A surface that mixes charged side chains, small nonpolar residues and exposed backbone sets a binder two chemical tasks: to cover the nonpolar parts, and to replace the hydrogen bonds that polar groups lose when water leaves. The site considered here, on a VRR-NUC domain-containing protein from Actinomycetes, is such a surface, built mainly from helices and loops.

Target sequence: MVVVEEVTVVRAEEYAQMMAAGMSEDDFQRQVERLAESLGWKVYHTHDSRRSHRGWPDLVLGRRGRVLFRELKTMQGRTTPDQKKWLELLNAAGHDAAVWRPVQWFDRTIERELT

Starting binder, a nanobody of 121 residues: QVQLVESGGALVQPGGSLRLSCAASGFTSSISVMRWYRQAPGKEREWVAGLARLSGFTGYEDSVEGRFTISRDDARNTVYLQMNSLKPEDTAVYYCAAADLGSIRNVIQYWGQGTQVTVSS

All structures and effects on binding come from a structure prediction model, not from laboratory tests.

At the start, the binder's CDR1 and CDR2 loops meet the target helix bearing Glu88, Asn91 and Ala92, while CDR3 reaches target Leu87 and Arg101. Every swap is made in the binder, on the best design so far, called the incumbent.

## Variant 1

Per the model, binding after Val33 to Ala and Ala52 to Val moves downward. Originally both residues rest against target Glu88, and Val33 also meets Asn91. The variant has no reliable pose, so its contacts cannot explain the loss, and neither swap can be blamed alone. The start remains the incumbent.

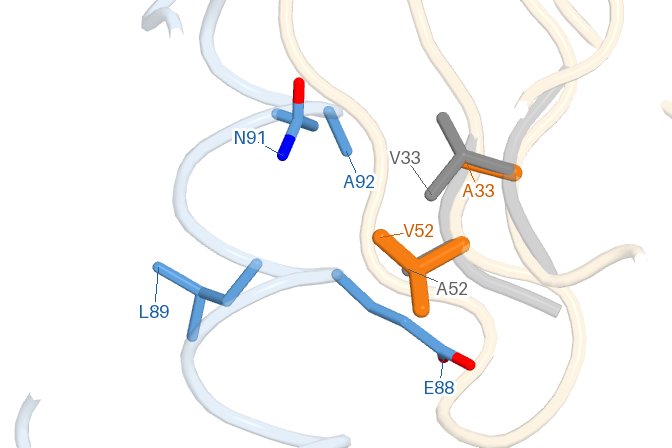
Val33 to Ala and Ala52 to Val are laid onto the earlier pose, with old side chains gray, new ones orange, and target Glu88, Leu89, Asn91 and Ala92 blue. These views use one predicted model apiece and draw its polar contacts as dashes; the description keeps to bonds found in a majority of the models.

## Variant 2

Here Ala99 to Leu, in CDR3, is examined, and predicted binding is greatly enhanced. Alanine has no lasting contact, whereas leucine reaches target Asn91. Binder Leu101 leaves Asn91, but binder Arg35 gains packing on target Gly94 and hydrogen bonds to the backbone of Asn91 and His95. The larger side chain probably fills a gap and helps seat the arginine. Leu99 is carried forward.

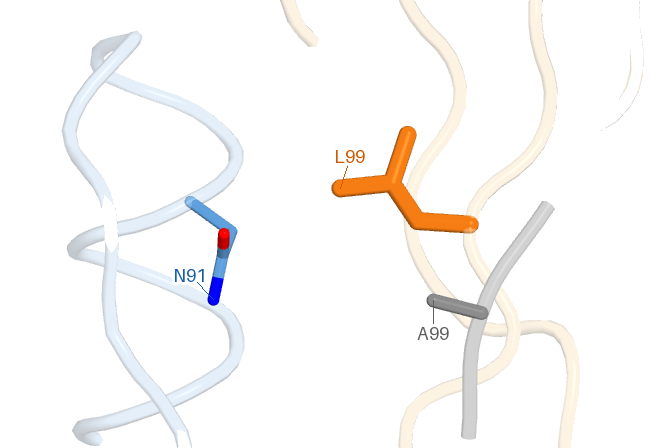
Ala99 to Leu is shown with target Asn91.

## Variant 3

Engineered into the incumbent, Arg35 to Gln in CDR1 loosens predicted binding. Glutamine keeps a hydrogen bond to the backbone of target Asn91 but gives up its side chain, along with Gly94 and His95. It likely lacks the reach and the donors to span this helix end. Arg35 stays.

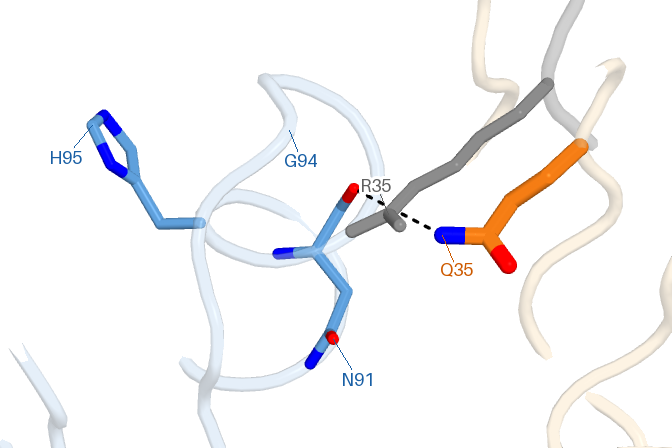
Arg35 to Gln is shown with target Asn91, Gly94 and His95.

## Variant 4

Modelling Arg105 to Lys in CDR3 suggests essentially unchanged binding. A salt bridge with target Asp107 gives way to a backbone hydrogen bond with Gln104, so the bridge appears dispensable. The incumbent stands.

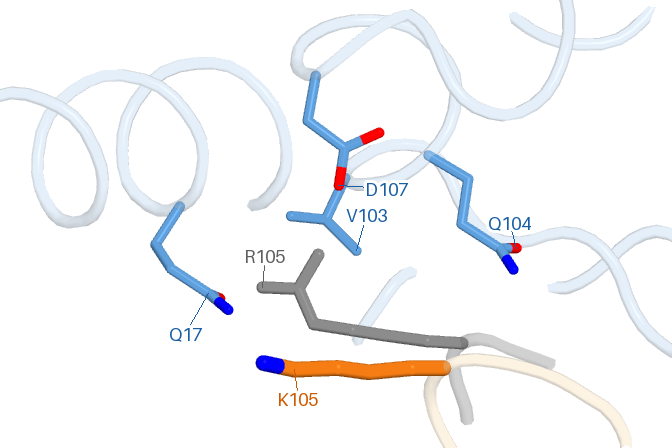
Arg105 to Lys is shown with target Gln104 and Asp107.

## Variant 5

After Leu54 to Ile in CDR2, computed binding moves neither up nor down. Leucine lies against target Glu88 and bonds to it through the backbone, while isoleucine only grazes it. This contact seems forgiving, and Leu54 stays.

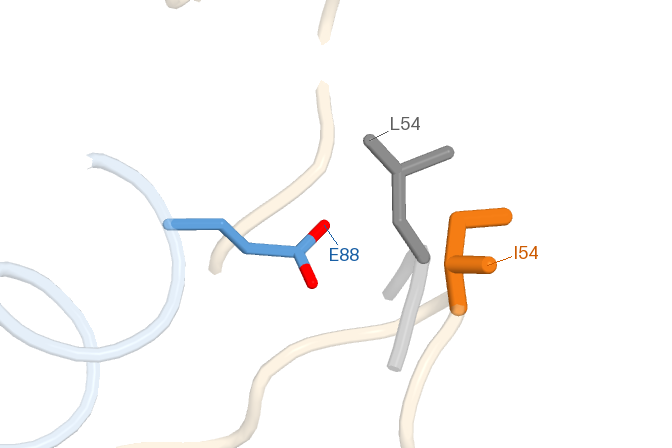
Leu54 to Ile is shown with target Glu88.

## Variant 6

Here Val33 to Ala and Phe57 to Tyr are examined together, and predicted binding is sharply diminished. Valine covers target Glu88, Asn91 and Ala92, and alanine holds none of them steadily. In CDR2, tyrosine keeps phenylalanine's contacts with target Leu89, Ala92 and Ala93. The missing valine methyl groups are the likelier cause, though the pair does not prove it. Both swaps are dropped.

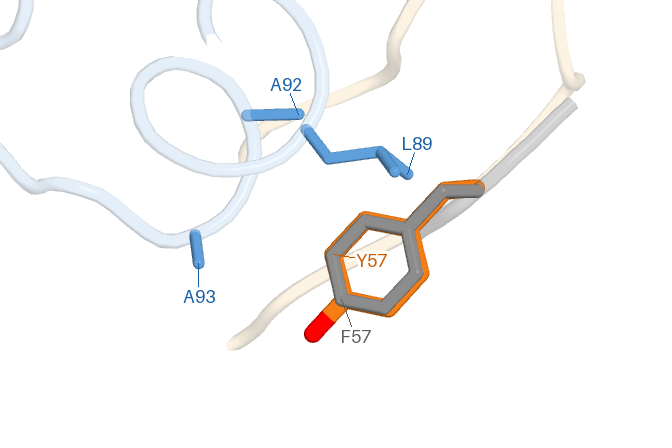
Phe57 to Tyr is shown with target Leu89, Ala92 and Ala93.

## Variant 7

Built into the incumbent, Arg53 to Lys in CDR2 preserves predicted binding. Both residues are positive and only brush target Glu88, so there is presumably little to lose. Arg53 stays.

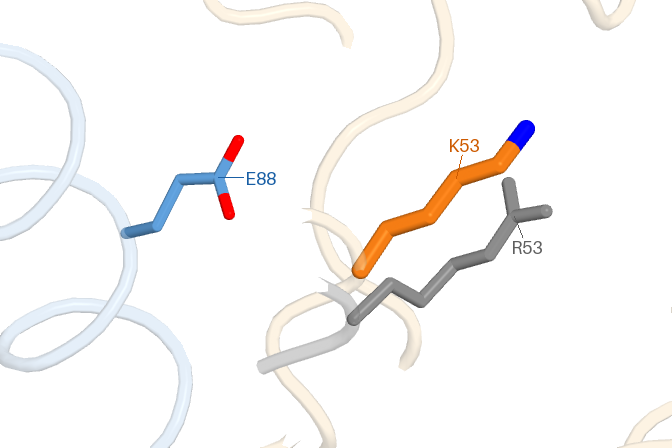
Arg53 to Lys is shown with target Glu88.

## Variant 8

Modelling Ser32 to Asp in CDR1 suggests much the same binding. Aspartate keeps serine's contact with target Glu88 and adds a salt bridge to Lys84. Its charge also lies close to that of Glu88, so attraction and repulsion may cancel. Ser32 stays.

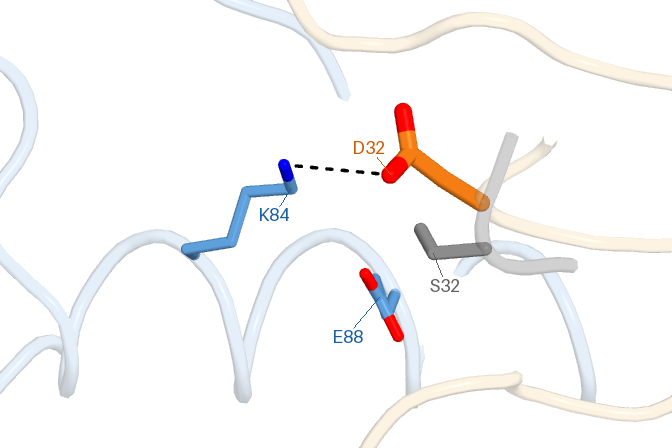
Ser32 to Asp is shown with target Lys84 and Glu88.

## Variant 9

Per the model, binding after Ala52 to Arg and Phe57 to Ile moves steeply downward. In the incumbent, alanine sits against target Glu88 and the ring covers Leu89, Ala92 and Ala93. Crowding by arginine and loss of the flat ring are both plausible causes, but there is no dependable pose to check. Neither swap is kept.

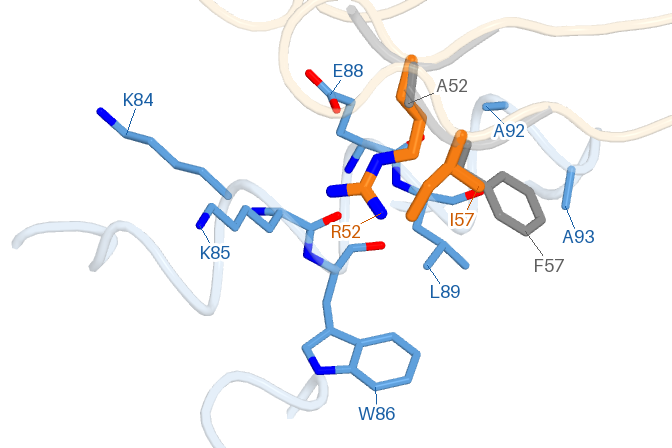
Ala52 to Arg and Phe57 to Ile are laid onto the earlier pose beside target Glu88, Leu89, Ala92 and Ala93.

## Variant 10

Here Leu51 to Phe and Arg105 to Gly are examined, and predicted binding is largely unaffected. Either residue at CDR2 position 51 just skims target Ala92. Glycine loses the salt bridge to target Asp107 and makes a backbone bond to Gln104, again suggesting that the bridge is optional. Elsewhere, binder Arg53 gains a backbone bond to target Glu88 but nears the like charge of Lys84. The incumbent stands.

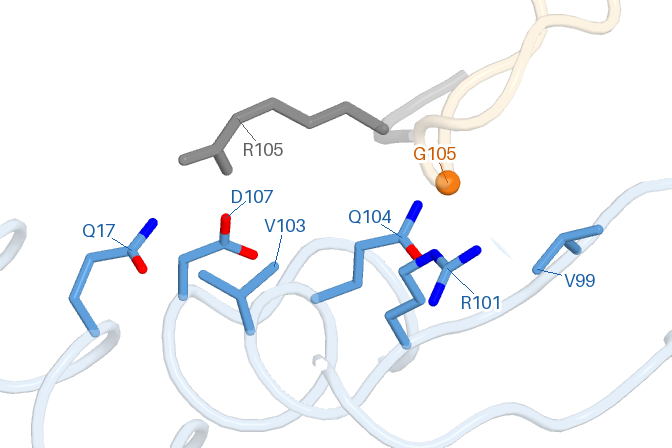
Arg105 to Gly is shown with target Arg101, Gln104 and Asp107.

## Variant 11

Introduced together, Leu54 to Ile and Phe57 to Tyr preserve modelled binding. Isoleucine here retains leucine's contacts with target Glu88, while tyrosine keeps Leu89 but loses Ala92 and Ala93. New hydrogen bonds, from binder Ser55 to target Glu88 and binder Asn106 to target Gln104, may compensate. Neither swap is adopted.

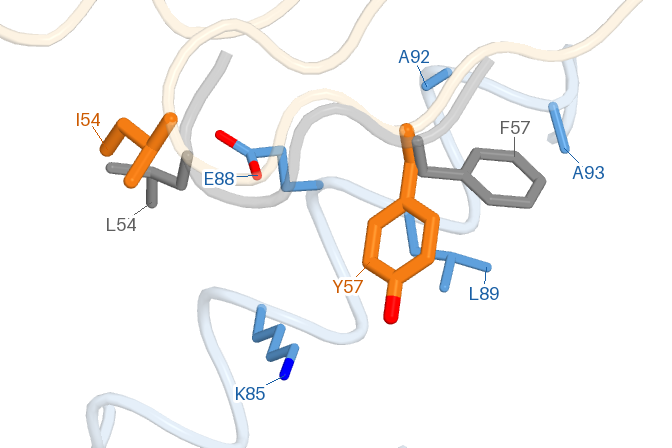
Leu54 to Ile and Phe57 to Tyr are shown with target Glu88, Leu89, Ala92 and Ala93.

## Variant 12

Modelling Leu101 to Arg in CDR3 suggests poorer binding. Leucine leans on target Glu88, whereas arginine finds no stable partner despite its opposite charge. A nearby acid does not guarantee a salt bridge, and this position seems to prefer nonpolar packing. Leu101 stays.

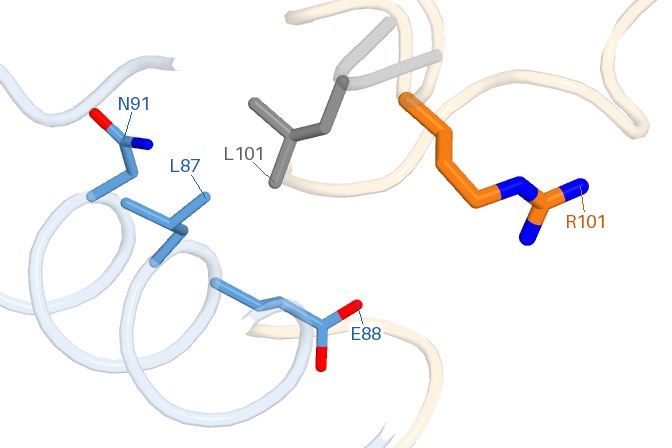
Leu101 to Arg is shown with target Leu87, Glu88 and Asn91.

## Variant 13

After Leu51 to Ile and Asn106 to Gly, predicted binding moves upward. Direct contacts explain little: position 51 still skims target Ala92, and CDR3 position 106 goes from brushing target Gln104, Thr109 and Glu113 to brushing Gln104 alone. However, binder Arg53 gains a backbone bond to target Glu88, and binder Leu101 gains target Leu87 and Asn91. The loops may settle better, although neither swap can take the credit alone. Both are carried forward.

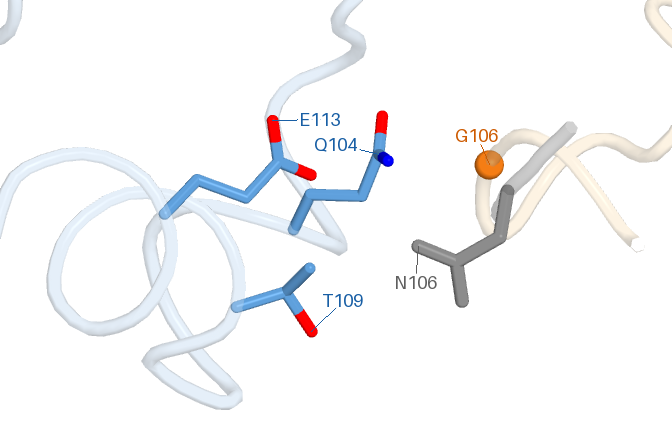
Asn106 to Gly is shown with target Gln104, Thr109 and Glu113.

## Variant 14

Here Gly50 to His in CDR2 is examined, and computed binding is greatly diminished. Glycine lies just within reach of target Ala92, and the variant yields no trustworthy pose. There may simply be no room for a ring. Gly50 stays.

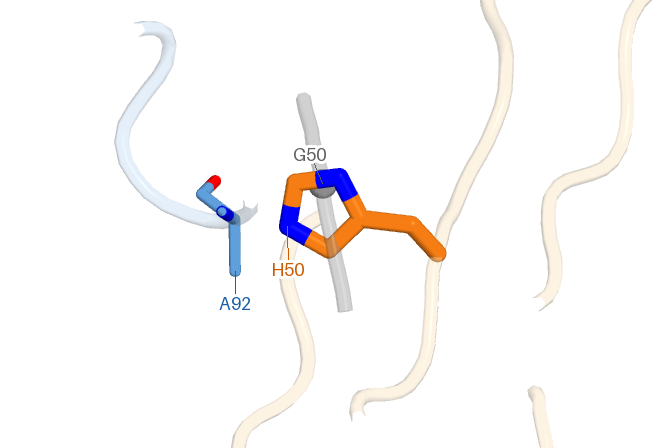
Gly50 to His is shown with target Ala92.

## Variant 15

Engineered into the incumbent, Val33 to Tyr loosens predicted binding severely. Valine fits against target Glu88, Asn91 and Ala92, while the tyrosine variant cannot be placed with confidence. Taken with the alanine variants, this suggests a space that tyrosine overfills and alanine underfills. Val33 stays.

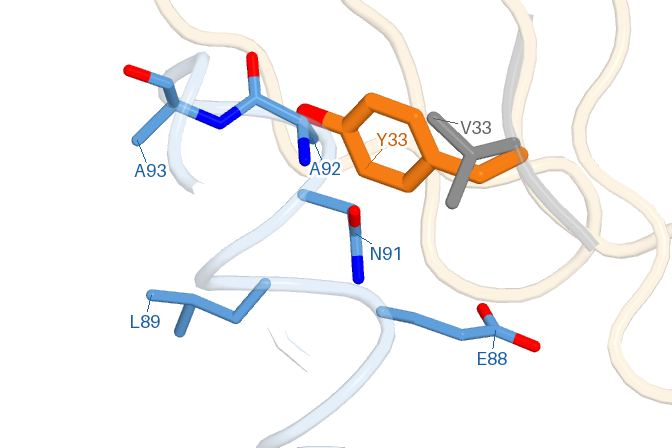
Val33 to Tyr is laid onto the earlier pose beside target Glu88, Asn91 and Ala92.

## Variant 16

Modelling Leu101 to Ala and Ile104 to Lys, both in CDR3, suggests far poorer binding. Alanine loses leucine's hold on target Leu87, Glu88 and Asn91. Isoleucine nestles against target Met75 and Arg101, which lysine only grazes, perhaps repelled by the arginine. Either loss of packing could be responsible, and both swaps are dropped.

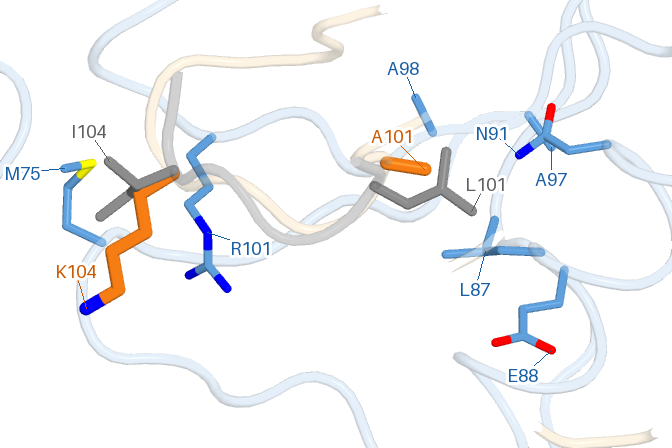
Leu101 to Ala and Ile104 to Lys are shown with target Met75, Leu87, Glu88, Asn91 and Arg101.

## Variant 17

Per the model, binding after Phe57 to Tyr alone moves neither up nor down. Both rings cover target Leu89, Ala92 and Ala93, so the hydroxyl seems tolerated. This strengthens the case that Val33 to Ala drives the loss in variant 6. Phe57 stays.

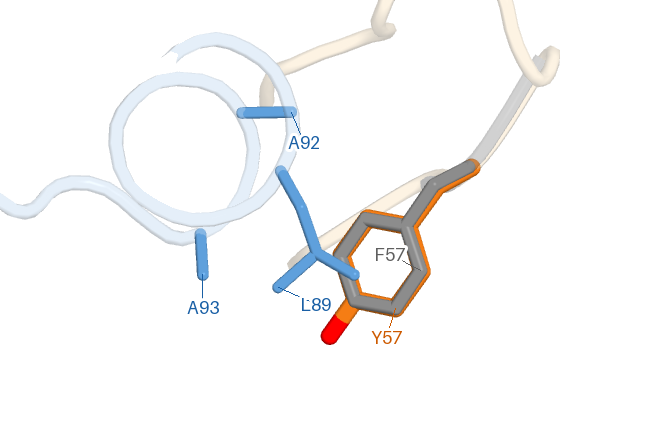
Phe57 to Tyr is shown with target Leu89, Ala92 and Ala93.

## What the target wants

The best design is variant 13, which carries Ala99 to Leu, Leu51 to Ile and Asn106 to Gly. It is predicted to bind far better than the start, with a confidently modelled interface.

Final sequence: QVQLVESGGALVQPGGSLRLSCAASGFTSSISVMRWYRQAPGKEREWVAGIARLSGFTGYEDSVEGRFTISRDDARNTVYLQMNSLKPEDTAVYYCAALDLGSIRGVIQYWGQGTQVTVSS

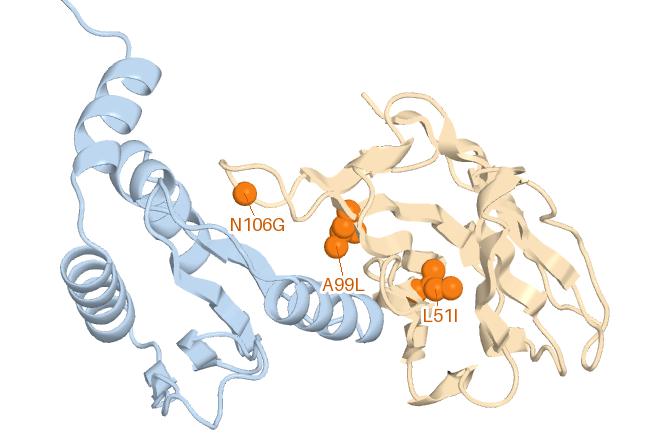
The whole final complex shows the target in pale blue and the binder in pale orange, with side chains that differ from the start as orange spheres.

The predictions favor close nonpolar packing along the target helix from Leu87 to Ala93, even against its polar residues. The binder supplies this with a compact valine at 33, leucines at 99 and 101, and an aromatic ring at 57. At the helix end, the long, donor-rich side chain of binder Arg35 bonds to target Asn91 and His95, while binder Ile104 covers target Met75 and Arg101. Binder Ile51 and Gly106 are favored as a pair.

Binder positions 32, 53, 54 and 105 tolerate the swaps tried, and adding or removing a salt bridge there makes little predicted difference. The predictions argue against bulk at 33, 50 and possibly 52, against shortening Arg35 or Val33, and against trading the nonpolar contacts of CDR3 for small or charged side chains.